The starting design was a helical minibinder of 75 residues, set against neuroendocrine-specific golgi family protein P55 (NESP55) from Methylobacterium.

The target sequence: MRMFVVTFHKQVSDDTGHERRALQHQVVVPAPSSESAITAGQTLFCEANGLVDWRLRADACDAAEVQEELT

The starting binder: SEEEAAAAARAEVRRIVEEAQSERARRMYRTFLRSLRYFREVFPDASDREIVAFIRLYIALLRRQIREARRRRRQ

Backbone model:
């Protein structure tokens, strides 16, 4: 069982014009690949927030596989 | 029992969210509920140990995000 953490980021500018990525949200999903995890995470994020498109709340999305511990 | 362990894990998620008293934590809770439902749909034969492991991973993420938000407010 492969588990992924899907992370959504928002690009924000400080008052000096410097840009950074701010973590908006994280979702944990089981998936067979990182690409599938991103798709599933985007769907769940949208459903949980009543959105038609995840880009209404975030600028970027990535997935990272998490190794599960059984104990 | 296995049902009790999974129920306790879900209750812990809710407790953490309620203590945080933030809109971000409430959004994470709504997403958690949908993610758990999705997990059960994809793996209908998942053992309670696997379900607890999934929920515990979510708990770890919740606690980390709450700590990070509090740290940023102090900086």
């Amino acid at each position: 069982m492969r588990m992924f953490v899907v992370t959504f980021h928002k690009q924000v500018s400080d008052d000096t014009g410097h840009e950074r990525r701010a973590l908006q949200h994280q979702v944990v999903v089981p998936a067979p690949s990182s690409e599938s995890a991103i798709t599933a995470g985007q769907t769940l994020f949208c459903e949980a927030n009543g959105l038609v498109d995840w880009r209404l709340r975030a600028d970027a999305c990535d997935a990272a596989e998490v190794q599960e511990e059984l104990t | 029992s296995e049902e009790e362990a999974a129920a306790a894990a879900r209750a812990e998620v809710r407790r953490i969210v309620e203590e945080a008293q933030s809109e971000r934590a409430r959004r994470m809770y709504r997403t958690f509920l949908r993610s758990l439902r999705y997990f059960r749909e994809v793996f209908p034969d998942a053992s309670d140990r696997e379900i607890v492991a999934f929920i515990r991973l979510y708990i770890a993420l919740l606690r980390r995000q709450i700590r990070e938000a509090r740290r940023r407010r102090r900086q």

All structures and binding effects described here came from computer prediction, and none was measured in a laboratory.

The binder laid its second and third helices along the target's strand from L23 to P30. The second helix also reached the target helix bearing L44, E47 and A48, while the third extended to the target's M1, M3 and V66. Each step altered the template, meaning the best design so far.

The first step, Q65->Y in the third helix, was predicted to be harmless. Glutamine had packed against the target's L23 and Q26 and hydrogen-bonded to Q26. Tyrosine kept only the L23 contact, so that hydrogen bond appeared dispensable here. The template stayed as it was.

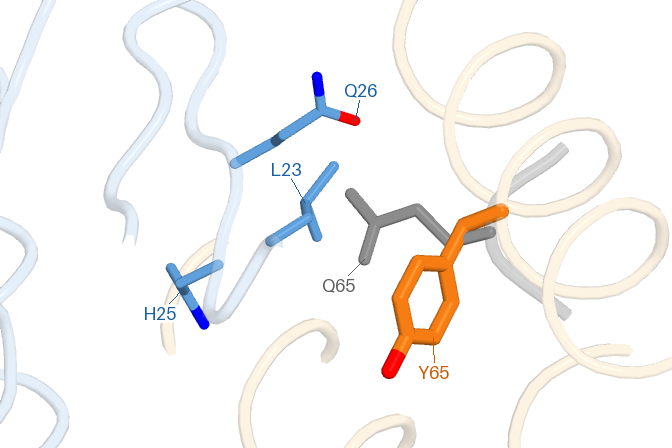
Q65->Y beside the target's L23, H25 and Q26, with the old side chain gray, the new one orange and target residues blue. Only one of the repeated predictions is pictured each time, with dashes for its possible hydrogen bonds; the text goes by what most predictions agree on, which may be fewer bonds.

With A53->S and F54->E, both in the third helix, the design was predicted to bind far more weakly. Alanine had rested on the target's E68, and phenylalanine on its M3 and V28. The variant had no reliable pose. A charge facing that hydrophobic patch was a plausible cause, though the two substitutions were not separated.

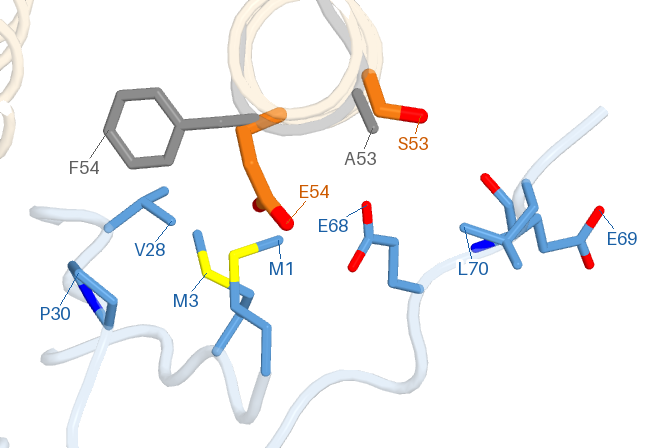
F54->E and A53->S, laid onto the earlier design's pose, near the target's M3, V28, P30 and E68.

Pairing R30->W in the second helix with F54->N came out behind in the prediction. Arginine had only grazed the target's A48, and the model could not place the variant with confidence. Small, polar asparagine would cover M3 and V28 poorly, but the bulky tryptophan could also have contributed.

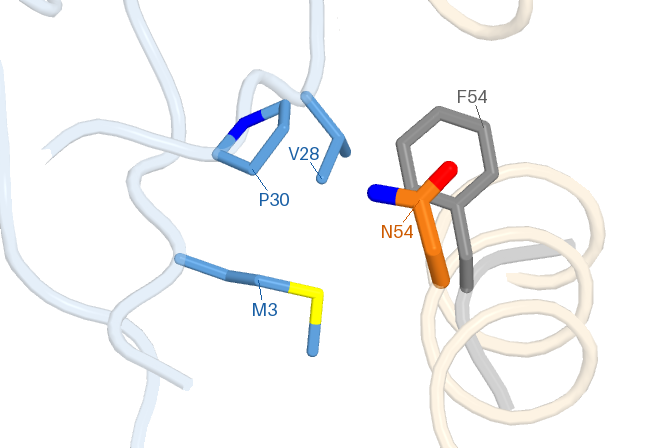
F54->N with the target's M3, V28 and P30.

Y58->R, in the third helix, was predicted to destabilize the complex. Tyrosine had packed on the target's V28, and with arginine the docking became uncertain. A flexible, charged side chain was probably a poor replacement for a ring lying against the strand.

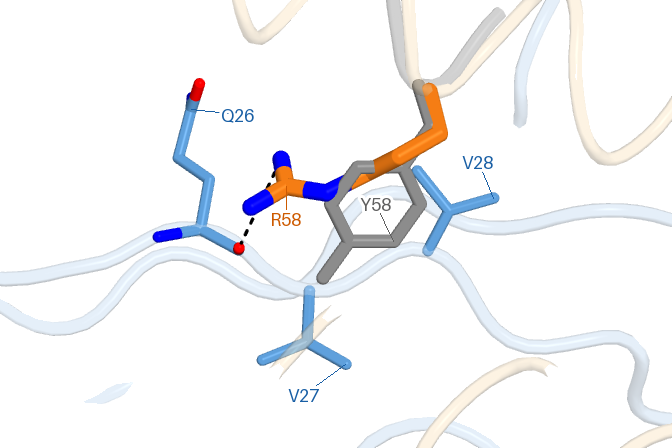
Y58->R with the target's Q26, V27 and V28.

A6->V left the modelled interaction essentially unchanged. This position lay in the first helix, where neither alanine nor the larger valine made lasting contact with the target.

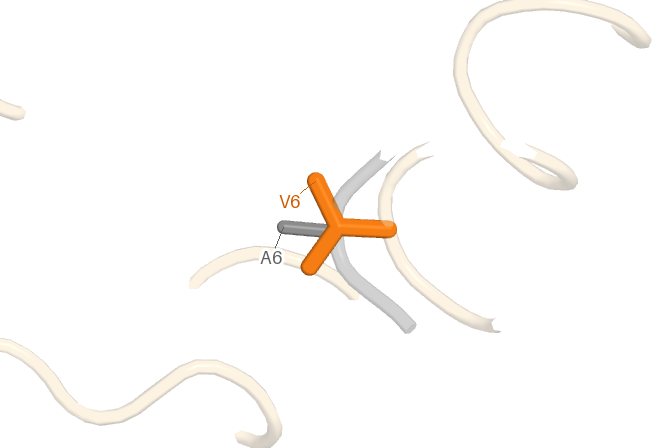
A6->V, with no target residue near enough to draw.

R27->G, in the second helix, came out level in the prediction. Arginine had sat close to the target's R57, positive charge beside positive charge. Glycine removed that pairing but only brushed the target's H25, and any relief may have been offset by glycine's tendency to loosen helices.

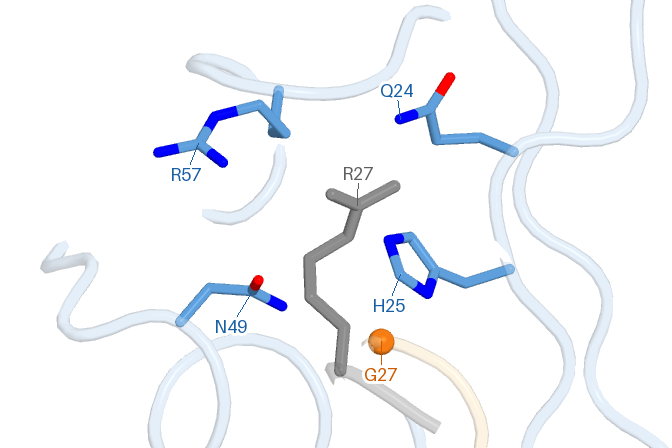
R27->G among the target's Q24, H25, N49 and R57.

Together, E50->S and A53->D in the third helix were predicted to be harmless. Glutamate had packed on the target's M1 and alanine on its E68, whereas neither replacement kept a steady contact. These peripheral contacts seemed to matter little, which also pointed toward position 54 in the earlier double substitution with A53->S.

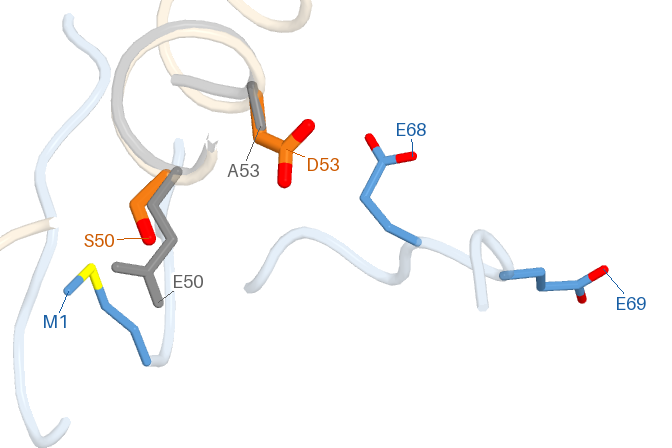
A53->D and E50->S near the target's M1, E68 and E69.

R30->K made no appreciable difference to predicted binding. Lysine preserved the positive charge and, like arginine, just skimmed the target's A48. Elsewhere, the binder's Q65 slipped off the target's L23 without evident cost.

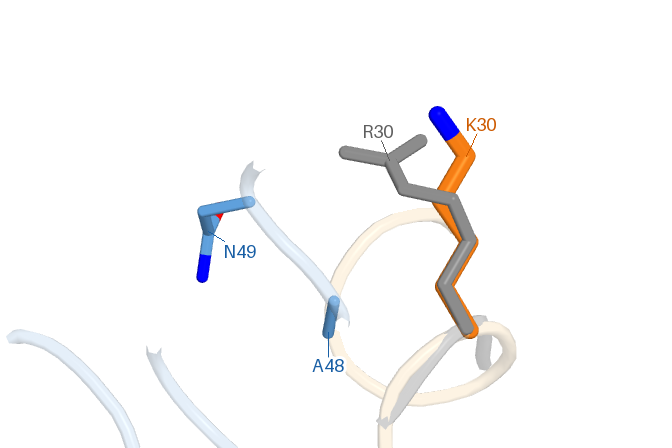
R30->K beside the target's A48 and N49.

For R27->K, the modelled interaction was about as strong as before. Lysine kept a positive charge near the target's R57, so the local chemistry hardly changed. The starting design remained the template.

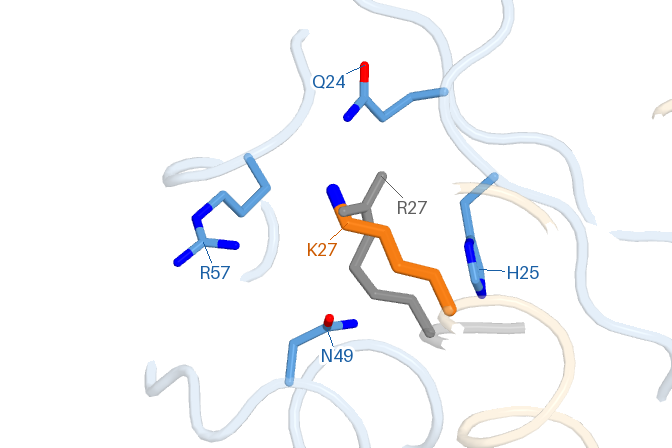
R27->K with the target's Q24, H25, N49 and R57.

With M28->Y in the second helix, the design was predicted to bind more tightly. Methionine had packed on the target's H25 alone, while tyrosine covered both H25 and Q26. Its broad ring probably fitted the strand better, even though the binder's L61 lost touch with the target's V5. This variant became the template.

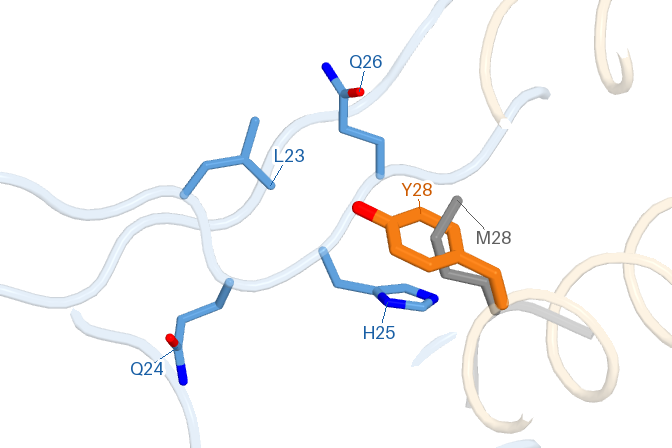
M28->Y along the target's L23, Q24, H25 and Q26.

Combining R34->K in the second helix with F54->M was predicted to be harmful. Lysine still packed on the target's E47 and A48 but lacked arginine's hydrogen bond to the E47 backbone. Methionine retained the contacts with M3 and V28, though perhaps less snugly than a rigid ring. The binder's Q65 also lost its hydrogen bond to Q26, and new contacts with the target's Q24 and V5 did not make up the difference. Either substitution could have been responsible.

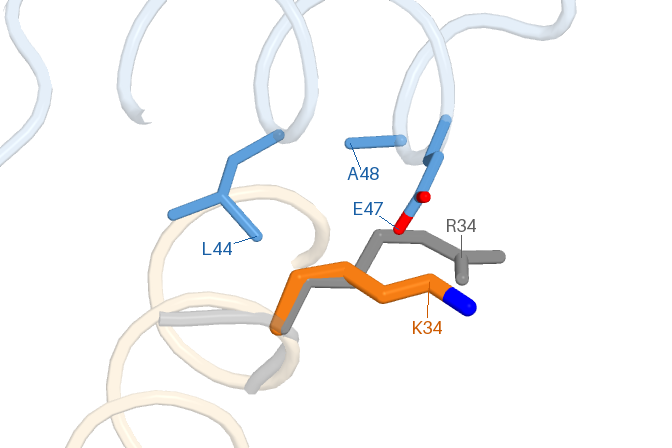
R34->K against the target's L44, E47 and A48.

The modelled interaction got stronger with R27->Q. In this template, arginine had made only glancing contact with the target's H25 and N49, whereas glutamine packed properly on H25. Since glycine and lysine had brought nothing on the earlier template, the benefit likely required a neutral side chain long enough to reach the histidine. The substitution was carried forward.

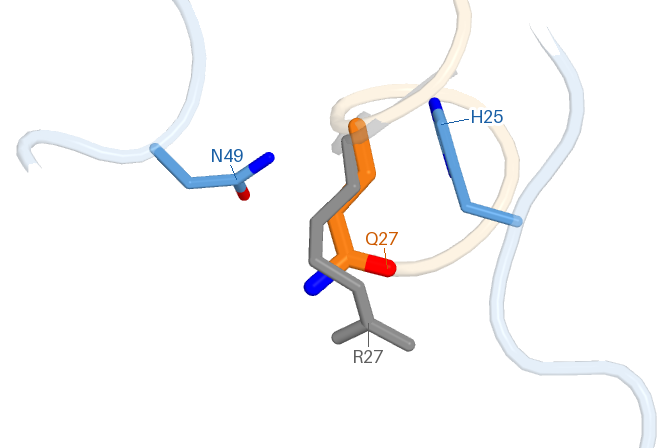
R27->Q beside the target's H25 and N49.

D48->L, early in the third helix, was predicted to weaken binding. Neither residue touched the target steadily, and the binder's R24 even gained a hydrogen bond to the target's Q24 backbone, so the contacts did not explain the result. Aspartate often steadies the start of a helix, which leucine may have failed to do.

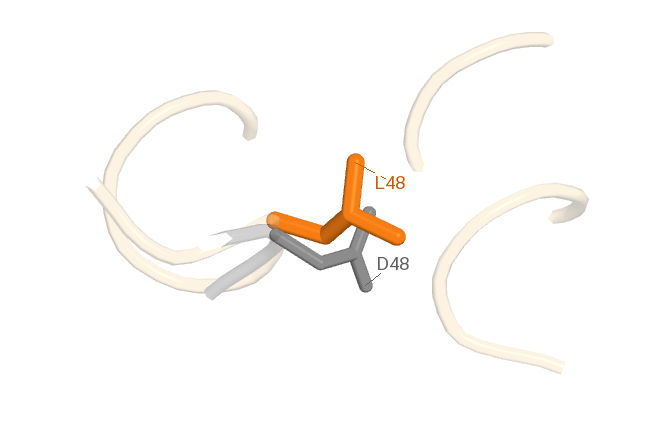
D48->L, with no target residue close enough to show.

A60->M, further along that helix, came out behind in the prediction. Neither side chain held a persistent contact with the target. The binder's R24 bonded to the Q24 backbone and its L61 regained the target's V5, leaving the decline unexplained.

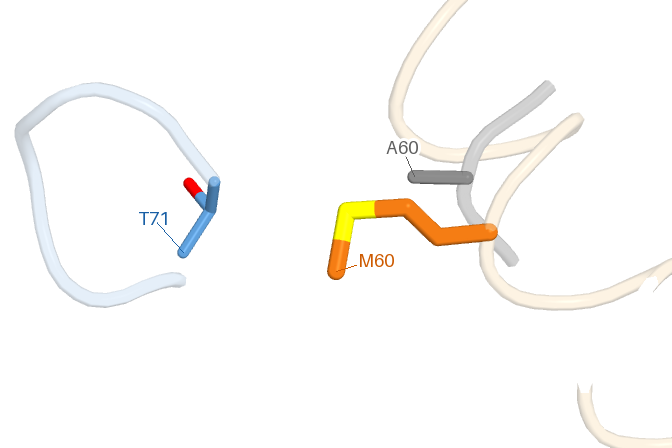
A60->M near the target's T71.

Y58->L was predicted to destabilize the complex severely. In this template, tyrosine packed on the target's V27 and V28 and hydrogen-bonded to the V28 backbone. With leucine, no dependable pose emerged. Taken with the arginine result, this suggested that hydrophobicity alone was insufficient and that the site needed tyrosine's ring, its hydroxyl, or both.

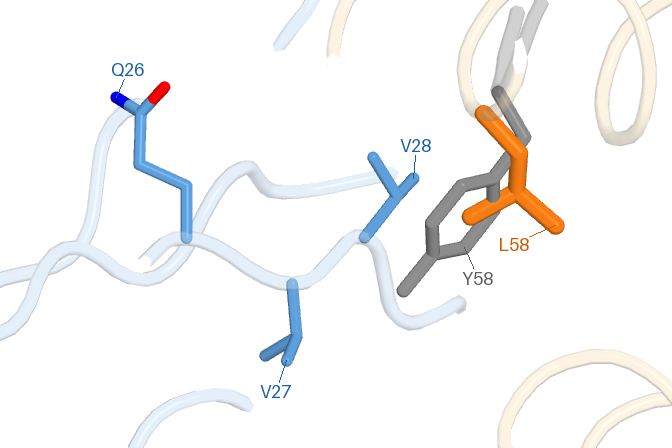
Y58->L with the target's Q26, V27 and V28.

E68->R and R73->A, toward the end of the binder's third helix, were together predicted to be helpful. Neither original residue had a steady target contact. The new arginine lightly touched the target's L23, and the alanine stayed clear. So little contact could hardly explain the gain or assign it to either substitution. Both entered the template.

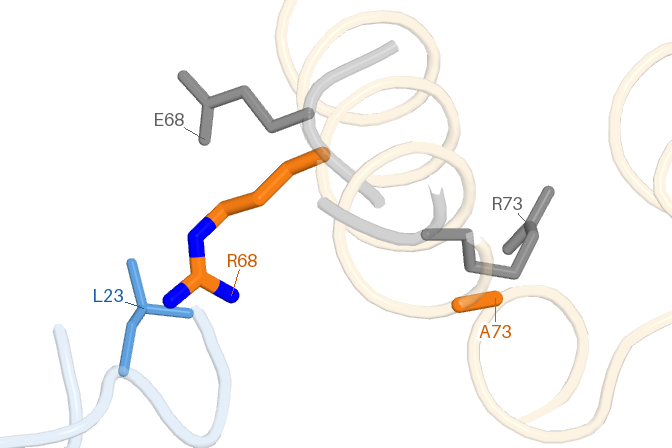
E68->R and R73->A, with the target's L23.

A5->E was neutral in the prediction. Both residues at this first-helix position stayed away from the target, so the added negative charge had no partner there. It was not kept.

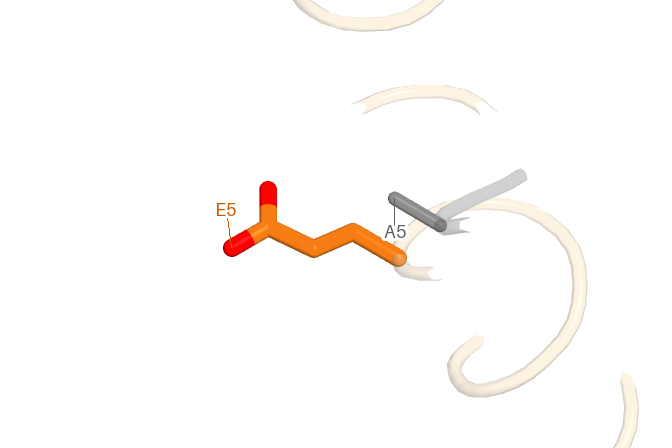
A5->E, with no target residue within drawing range.

F39->L, in the second helix, was predicted to stabilize the complex. Leucine packed on the target's M1 and P30, just as phenylalanine had, but its neighbours gained contacts. The binder's Y38 reached the target's V29, its F43 reached A31, and its E50 hydrogen-bonded to the M1 backbone. The smaller side chain apparently let this region settle closer, and it was retained.

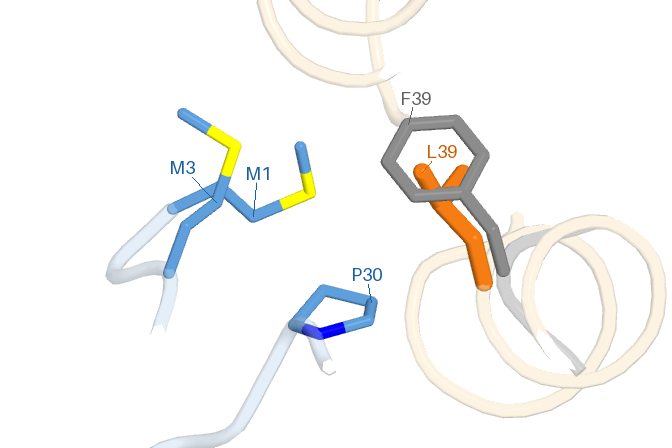
F39->L with the target's M1, M3 and P30.

That variant was the best overall, carrying R27->Q, M28->Y, F39->L, E68->R and R73->A. It was predicted to bind far more tightly than the starting design, with a confidently modelled interface.

The final binder: SEEEAAAAARAEVRRIVEEAQSERARQYYRTFLRSLRYLREVFPDASDREIVAFIRLYIALLRRQIRRARRRARQ

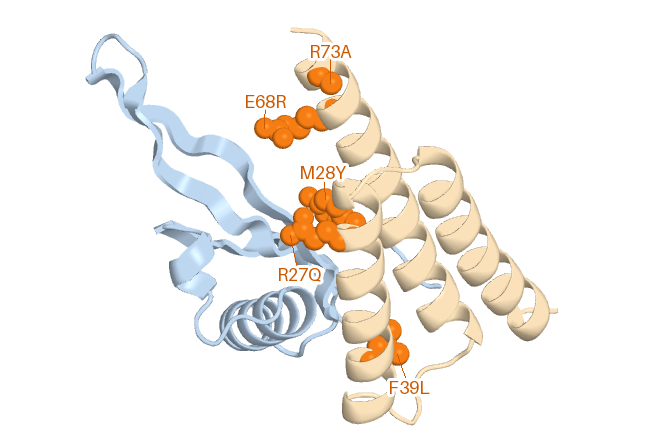
The whole final complex, with the target pale blue, the binder pale orange and side chains that differ from the start as orange spheres.

For this target, the predictions favored a binder that covered the exposed strand and hydrogen-bonded to its backbone. The binder's Y58 did both at V28, and its Y28 packed on H25 and bonded to the Q26 backbone. Neutral glutamine suited binder position 27, lying on H25 and bonding to N49, while the binder's T31 and S35 added polar contacts along the strand.

Around the target's M1, M3, V28 and P30, the favored design used hydrophobic side chains: F54, L57 and F43, with leucine preferred over phenylalanine at 39. Against the target's helix, the binder's Y38 covered A40 and L44, and its R34 and R37 formed salt bridges with E47, though these residues were never tested alone.

The predictions argued most directly against arginine or leucine at binder position 58. Every variant that replaced F54 also fell behind, although each carried a second substitution. Leucine at 48 and methionine at 60 were disfavored despite making no steady target contact, whereas binder positions 5, 6, 50 and 65 tolerated the substitutions tried.